Designing an antibody Fv against ribosomal protein uL24

The target was large ribosomal subunit protein uL24 from Legionellales bacterium: MAMNKIQKSDTVVVLAGKEKGKTGVVQKLDGDYAVVEGLNMLTHYVKRDQQRGTEGALKKMEAPIHLSNLAYYDTKEKKPVKIGFKVLSDGAKIRYNKRTKKEVGK

The starting Fv, numbered sequentially along each chain, was: VH: EVQLVESGGGLVQPGGSLRLSCAASGFTFSKYSVTWVRQAPGKGLEWVSVINTGGSTYYADSVKGRFTISRHNSKNTLFLQMNSLRAEDTAVYYCARGRYTPIPAVWGQGTTVTVSS VL: DIQMTQSPSSLSASVGDRVTITCRASQSIYDNLNWYQQKPGKAPKLLIFATFILHTGAPSRFSGSGSGTDFTLTISSLQPEDFATYYCQQGYINNRITFGQGTKLEIK

This is the structural model for those sequences.
Amino acid sequence: MAMNKIQKSDTVVVLAGKEKGKTGVVQKLDGDYAVVEGLNMLTHYVKRDQQRGTEGALKKMEAPIHLSNLAYYDTKEKKPVKIGFKVLSDGAKIRYNKRTKKEVGK
Amino acid sequence: EVQLVESGGGLVQPGGSLRLSCAASGFTFSKYSVTWVRQAPGKGLEWVSVINTGGSTYYADSVKGRFTISRHNSKNTLFLQMNSLRAEDTAVYYCARGRYTPIPAVWGQGTTVTVSS
Amino acid sequence: DIQMTQSPSSLSASVGDRVTITCRASQSIYDNLNWYQQKPGKAPKLLIFATFILHTGAPSRFSGSGSGTDFTLTISSLQPEDFATYYCQQGYINNRITFGQGTKLEIK
């Protein structure tokens, strides 16, 4: 499977939409979407579950953001990063900042 | 913090033996290949030996048959058993952890071995 | 084994100079070439791996290039702390690591 530009625990910036320009840490990835801490907060109803004894409730949760709307964010330079990939001789793949040539996500 | 600390160096006569140790901390030791590299006084770096994650070992020709690399994964320790020591084995001995391939990326500060009459 | 030959063996340069060090492998190692800096009395530090990728903490004035058998380390504007010996290294073939003989950089 090809290596994703954005991975769990990366700091990312939102490129479009209502959260544009905001940054956050990726909590999880699911297909072409990422859940980013504190961003894209939506309220939804959590249905009552009589077997578990839970009451129905309204809860705020981070909704997924499509990866095309996210870029890796360099917190020191305060800039989005274009990601390059390098395949090493043992098959390992690494990510690097194409402009600075520095490895990212390490 | 990733650290490697070598010990066991000293003065030994030709034909003698020493066992070097390298204590690792700050990472999952068993998941990395680990390497001995030495440097004679005023000289360049010389690879000595490597042990990979599967336990396979490789040696420089200059030490093959005399040196044995081993690891104790549960104790986070790398060893180098050096037998039949010669004057040309005099060096600072570094342990180093690989990164992705056998790329010695994180180095200890070294332990000095002096082989002299 | 793959032999690694560095050039020059030593050089002197002034602060602010552009410095170039070369490394030649006796057979193709593709892009599997690493560079190390070693200051007197200290362990080597990885500067660059995979020919051009800067290791964490390496200054941006260092860059690497090349492929196959011919590789270059460049310091774009030499700083006083760059006084050191530089080594190229490969570990691509047969699990055997080979270092170049080193290049000693002295700052005037």

Every structure and outcome here came from a predictive model, with nothing measured in an assay.

Round 1. The changes were light-chain F49Y+F52Y+L54W. Phe49 had rested on target Ile94 and Glu103, Phe52 on target Tyr96 and Lys101, and Leu54 had made a backbone hydrogen bond with that lysine. Computed binding went down sharply, and the model could not place the antibody reliably. Added bulk may have crowded this patch.

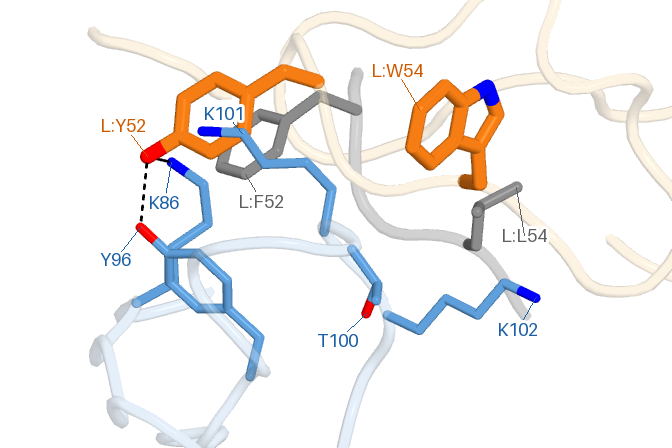
Light-chain F52Y+L54W, old side chains gray and new ones orange, with target Tyr96, Lys101 and Lys102 in blue. Throughout, dashed lines are the polar contacts of just the one model drawn; the description keeps to bonds found in a majority of the models.

Round 2. Heavy-chain R99D came with light-chain I53Y+Y92H. Arg99 had formed a salt bridge with target Glu103, Ile53 had touched target Lys86, Ile94, Tyr96 and Glu103, and Tyr92 had met target Ser89. The variant came out far behind in the prediction, without a dependable pose. An aspartate facing the target's glutamate could have turned attraction into repulsion.

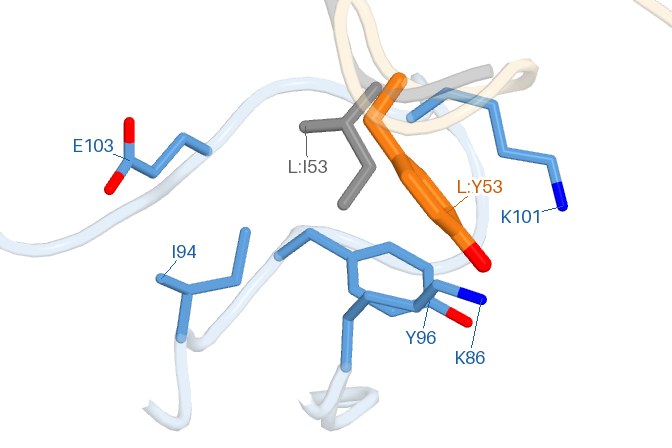
Light-chain I53Y, overlaid on the reference pose, with target Ile94, Tyr96 and Glu103.

Round 3. Heavy-chain R99G and light-chain D31N+I53V revisited Arg99 and Ile53, and also replaced Asp31, the salt-bridge partner of target Lys86. By the model, this design was far less likely to bind. Its placement was uncertain, plausibly because two charge pairs were removed at once.

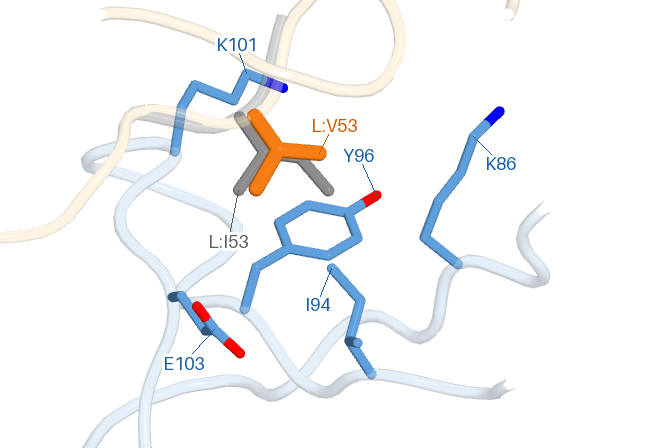
Light-chain I53V, overlaid on the reference pose, with target Lys86, Ile94 and Tyr96.

Round 4. Heavy-chain R99H+Y100F and light-chain D31E altered both salt-bridging residues along with Tyr100, which had lain against target Leu88, Ala92 and Ile94 and hydrogen-bonded to target Glu103. The set was expected to hurt, and gave no trustworthy pose. Histidine, being mostly neutral, was probably a poor substitute for arginine.

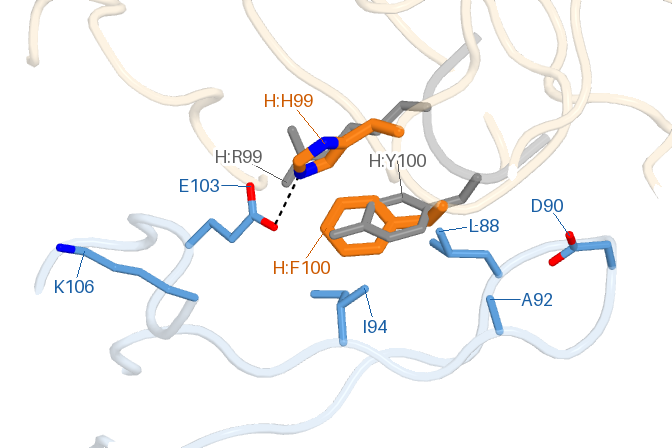
Heavy-chain R99H+Y100F with target Leu88, Ile94 and Glu103.

Round 5. Light-chain T56Y replaced a threonine that had grazed target Lys106. Computed binding stayed about level, and the starting design remained the reference. The tyrosine found no steady partner, and although heavy-chain Arg99 no longer sat near the like charge of target Lys106, that apparently mattered little.

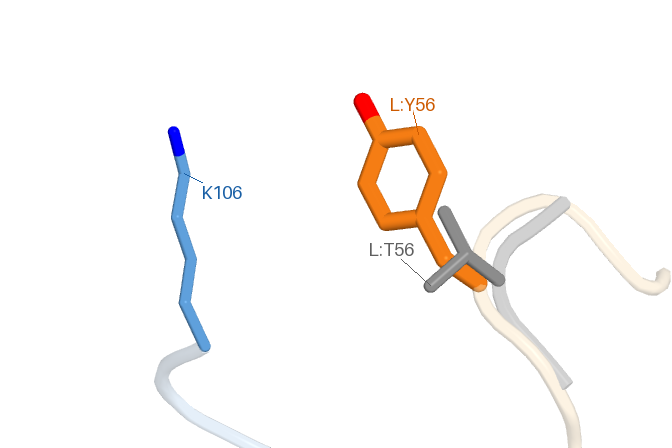
Light-chain T56Y with target Lys106.

Round 6. Heavy-chain K31D accompanied light-chain I53V+L54I. Lys31 had made no lasting contact, while in CDR-L2 Ile53 had covered the patch around target Ile94 and Leu54 had met target Lys101 and Lys102. The modelled interface improved, and this became the reference. Val53 let go of target Lys86, but Ile54 made backbone hydrogen bonds with both Lys101 and Glu103 of the target. Heavy-chain Pro102 also reached target Asp90, and the light-chain Gly91 backbone bonded to target Ser89. Beta-branched residues favor an extended backbone, which may have aided pairing with the target loop, though no change was tested alone.

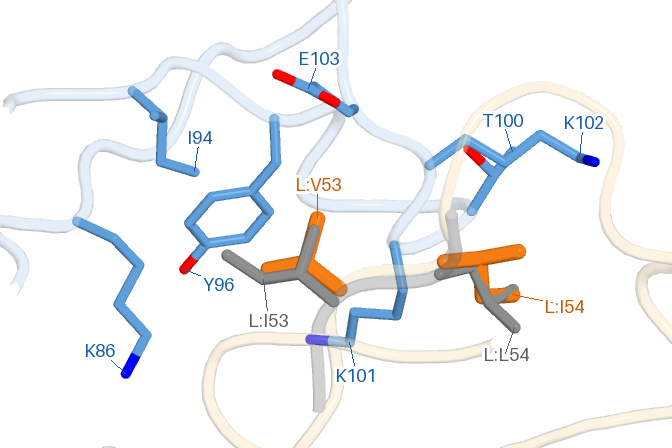
Light-chain I53V+L54I with target Lys101, Lys102 and Glu103.

Round 7. Next came heavy-chain Y100W+I103Y and light-chain D31Q. Tyr100 had covered target Leu88, Ala92 and Ile94, Ile103 had brushed that leucine, and Asp31 had paired with target Lys86. The design fell far behind in the prediction, with no reliable placement. Larger rings in CDR-H3 and the missing charge were both possible causes.

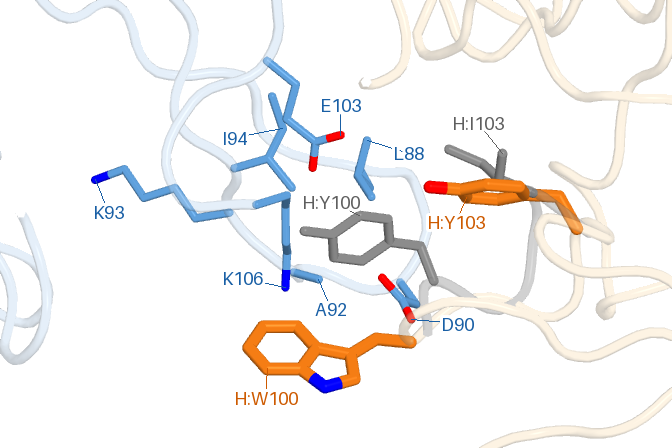
Heavy-chain Y100W+I103Y with target Leu88, Ala92 and Ile94.

Round 8. Heavy-chain P102A joined light-chain D31Q+F49G+G91Y. The old residues had contacted, respectively, target Asp90, Lys86, the Ile94 and Glu103 pair, and Ser89. Computed binding dropped steeply. No clear pose emerged, but losing both an aromatic surface and a salt bridge could account for it.

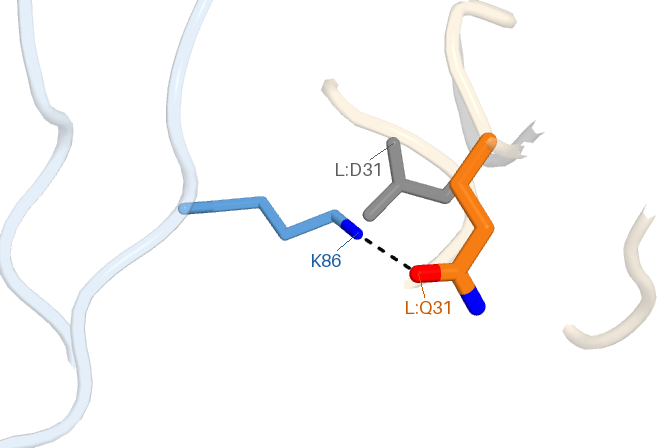
Light-chain D31Q with target Lys86.

Round 9. Heavy-chain I103W was combined with light-chain N32L+F49L+I54D. Ile103 and Asn32 had skimmed the target around Leu88, whereas Phe49 had pressed on target Ile94 and Glu103, and Ile54 had followed the target's Lys101 loop. These changes were expected to hurt badly and left the pose unresolved. One possibility was that Asp54 put negative charge too near target Glu103.

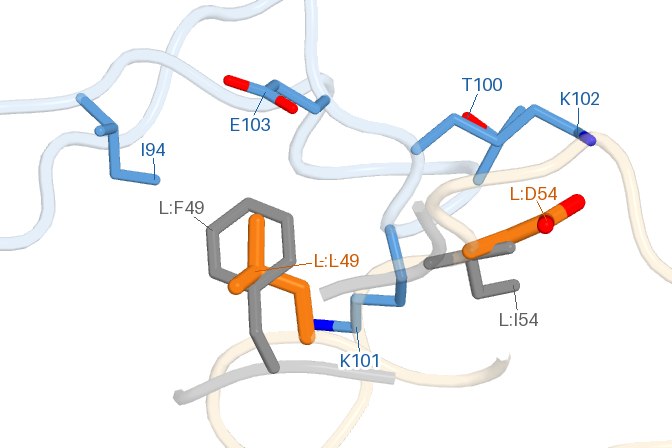
Light-chain F49L+I54D, overlaid on the reference pose, with target Ile94, Lys101 and Glu103.

Round 10. Heavy-chain P102Y and light-chain D31G+F49R+Y92R replaced partners of target Asp90, Lys86, Ile94 and Ser89, in that order. The model judged binding much less likely and offered no convincing arrangement. Removing an acid and adding two arginines probably suited this lysine-rich site poorly.

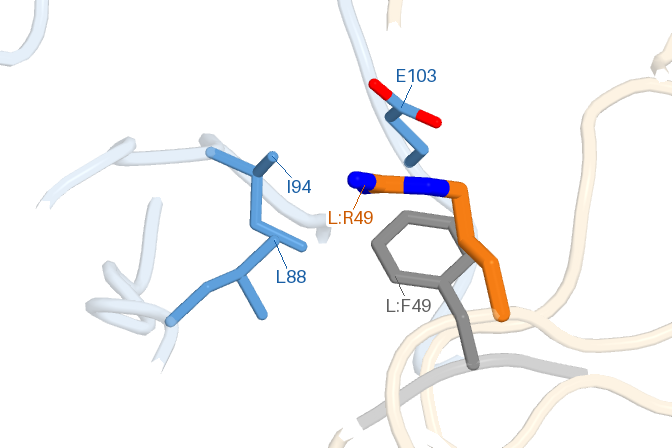
Light-chain F49R with target Leu88, Ile94 and Glu103.

Round 11. The changes were heavy-chain Y100H+P102N+P104F and light-chain H55S. Tyr100 had bonded to target Glu103 and Pro102 had touched target Asp90, while Pro104 and His55 had lacked steady partners. The variant came out ahead in the prediction and became the reference. His100 stayed on target Leu88 and Ala92 but hydrogen-bonded to target Asp90, and light-chain Asn32 gained a bond to target Ser89. Asn102 and Phe104 made no lasting contact, and Ser55 only brushed target Lys102. The new bonds may have outweighed the losses, which included backbone bonds to target Ser89 and Asp90, but the credit belonged to the set.

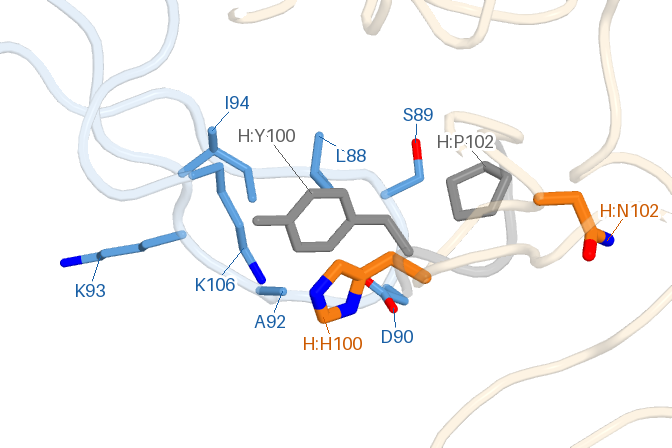
Heavy-chain Y100H+P102N with target Leu88, Asp90 and Ala92.

Round 12. Heavy-chain H100K replaced the histidine lying on target Leu88, Asp90 and Ala92. Computed binding hardly moved, so the histidine was kept. Lys100 touched only target Asp90, while heavy-chain Ile103 settled onto target Leu88, perhaps compensating for the ring.

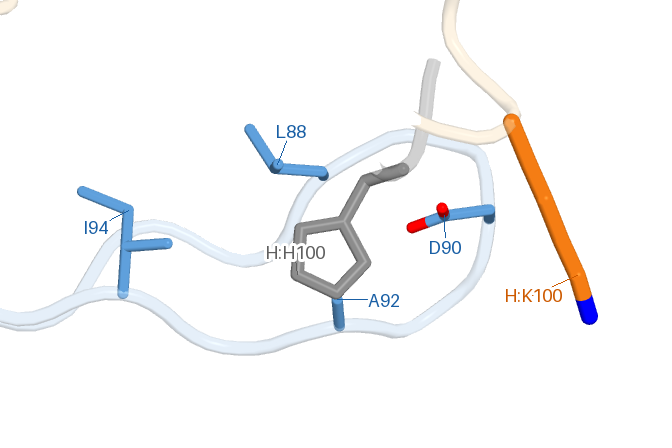
Heavy-chain H100K with target Leu88, Asp90 and Ala92.

Round 13. Light-chain F49R+I54P+T56N altered three residues that had all contacted target Glu103; Thr56 had by now also bonded to the backbone of target Lys106. The modelled interface deteriorated severely, leaving no credible pose. Proline lacks a backbone NH and could have disrupted the loop pairing, while arginine was probably a poor match for target Ile94.

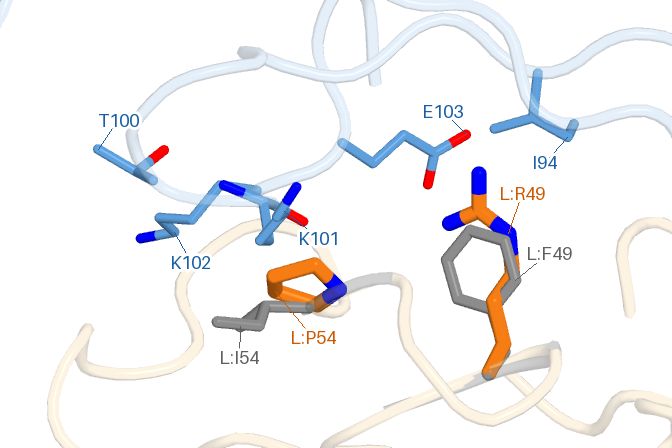
Light-chain F49R+I54P, overlaid on the reference pose, with target Ile94, Lys101 and Glu103.

Round 14. Light-chain D31E+F52M+S55A+T56S followed. Asp31 had paired with target Lys86, Phe52 had spanned target Lys86, Tyr96 and Lys101, Ser55 had grazed target Lys102, and Thr56 had held target Glu103 and Lys106. Computed binding went down. Glu31 kept the salt bridge and Met52 the same neighbors, but Ser56 had no steady contact. Heavy-chain Thr101 also left target Asp90, and light-chain Val53 left target Lys86, which it had regained. These scattered losses may have added up.

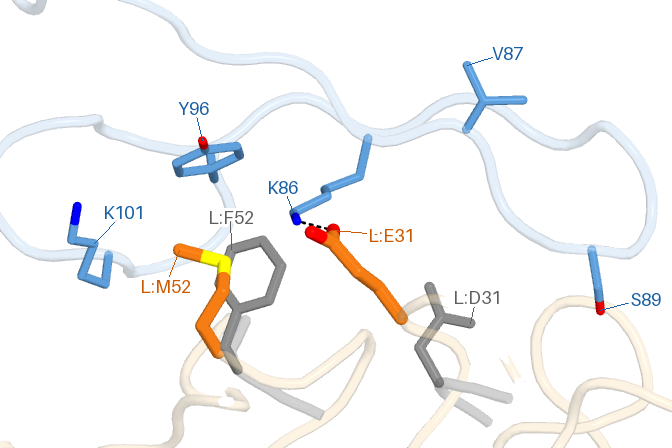
Light-chain D31E+F52M with target Lys86, Tyr96 and Lys101.

Round 15. Heavy-chain R99G came with light-chain F49Y+V53P+Y92W. Arg99, Phe49 and Val53 had converged on target Glu103, and Tyr92 had leaned on target Ser89. The result was far less likely to bind, by the model, and could not be positioned with confidence. The lost salt bridge and a proline in CDR-L2 were plausible causes.

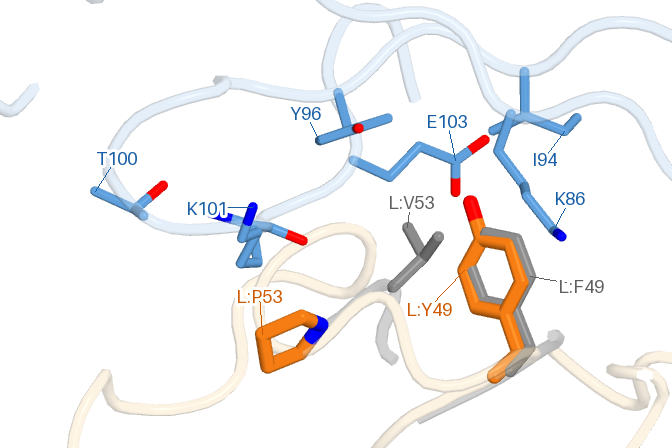
Light-chain F49Y+V53P, overlaid on the reference pose, with target Lys86, Ile94 and Glu103.

Round 16. Heavy-chain A105D replaced a CDR-H3 alanine that had no steady contact with the target. Computed binding went up, and the change was kept. Asp105 had no such contact either, so contacts did not explain the gain. Longer-range attraction to the target's lysines was one possibility.

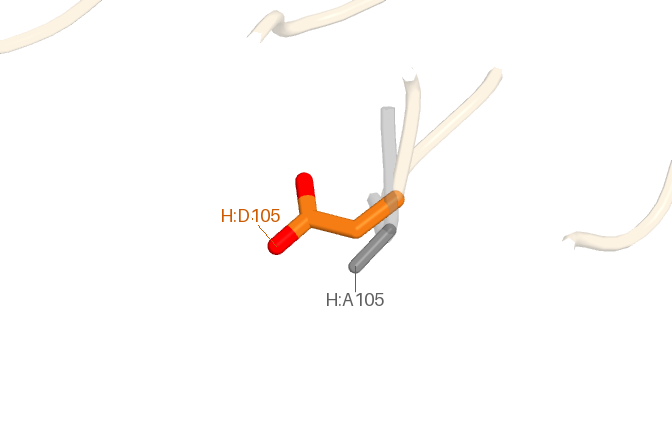
Heavy-chain A105D, with no target residue close enough to draw.

The best design carried heavy-chain K31D+Y100H+P102N+P104F+A105D and light-chain I53V+L54I+H55S. It came out far ahead of the start in the prediction, with a confidently modelled interface: VH: EVQLVESGGGLVQPGGSLRLSCAASGFTFSDYSVTWVRQAPGKGLEWVSVINTGGSTYYADSVKGRFTISRHNSKNTLFLQMNSLRAEDTAVYYCARGRHTNIFDVWGQGTTVTVSS VL: DIQMTQSPSSLSASVGDRVTITCRASQSIYDNLNWYQQKPGKAPKLLIFATFVISTGAPSRFSGSGSGTDFTLTISSLQPEDFATYYCQQGYINNRITFGQGTKLEIK

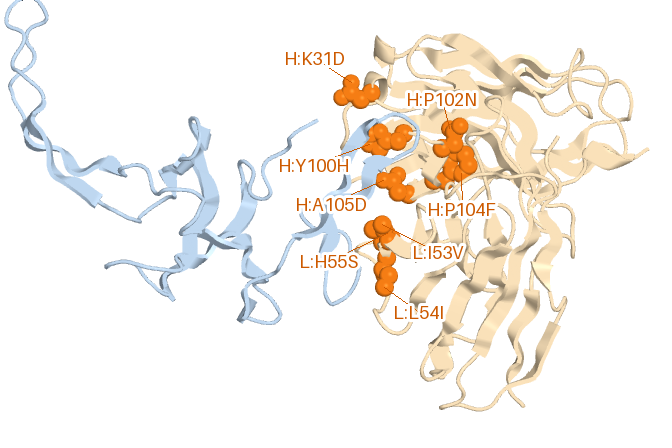
The final complex, target pale blue and binder pale orange, with side chains differing from the start as orange spheres.

What did this target want? The predictions favored two charged anchors, heavy-chain Arg99 for target Glu103 and light-chain Asp31 for target Lys86. They also favored a hydrophobic light-chain surface: Phe49 on target Ile94, Phe52 on target Tyr96, and beta-branched residues at 53, 54 and 56 beside target Glu103, with Ile54 pairing backbone to backbone. Target Ser89 and Asp90 suited polar partners, namely light-chain Asn32 and Tyr92 and heavy-chain Thr101 and His100, the last replaceable by lysine. Acidic residues just outside the contact area appeared in two of the predicted gains.

The predictions argued against removing either anchor, replacing light-chain Phe49, or putting proline or large rings at light-chain 53 and 54. Those changes always came with others, so each warning rested on a recurring pattern rather than an isolated test.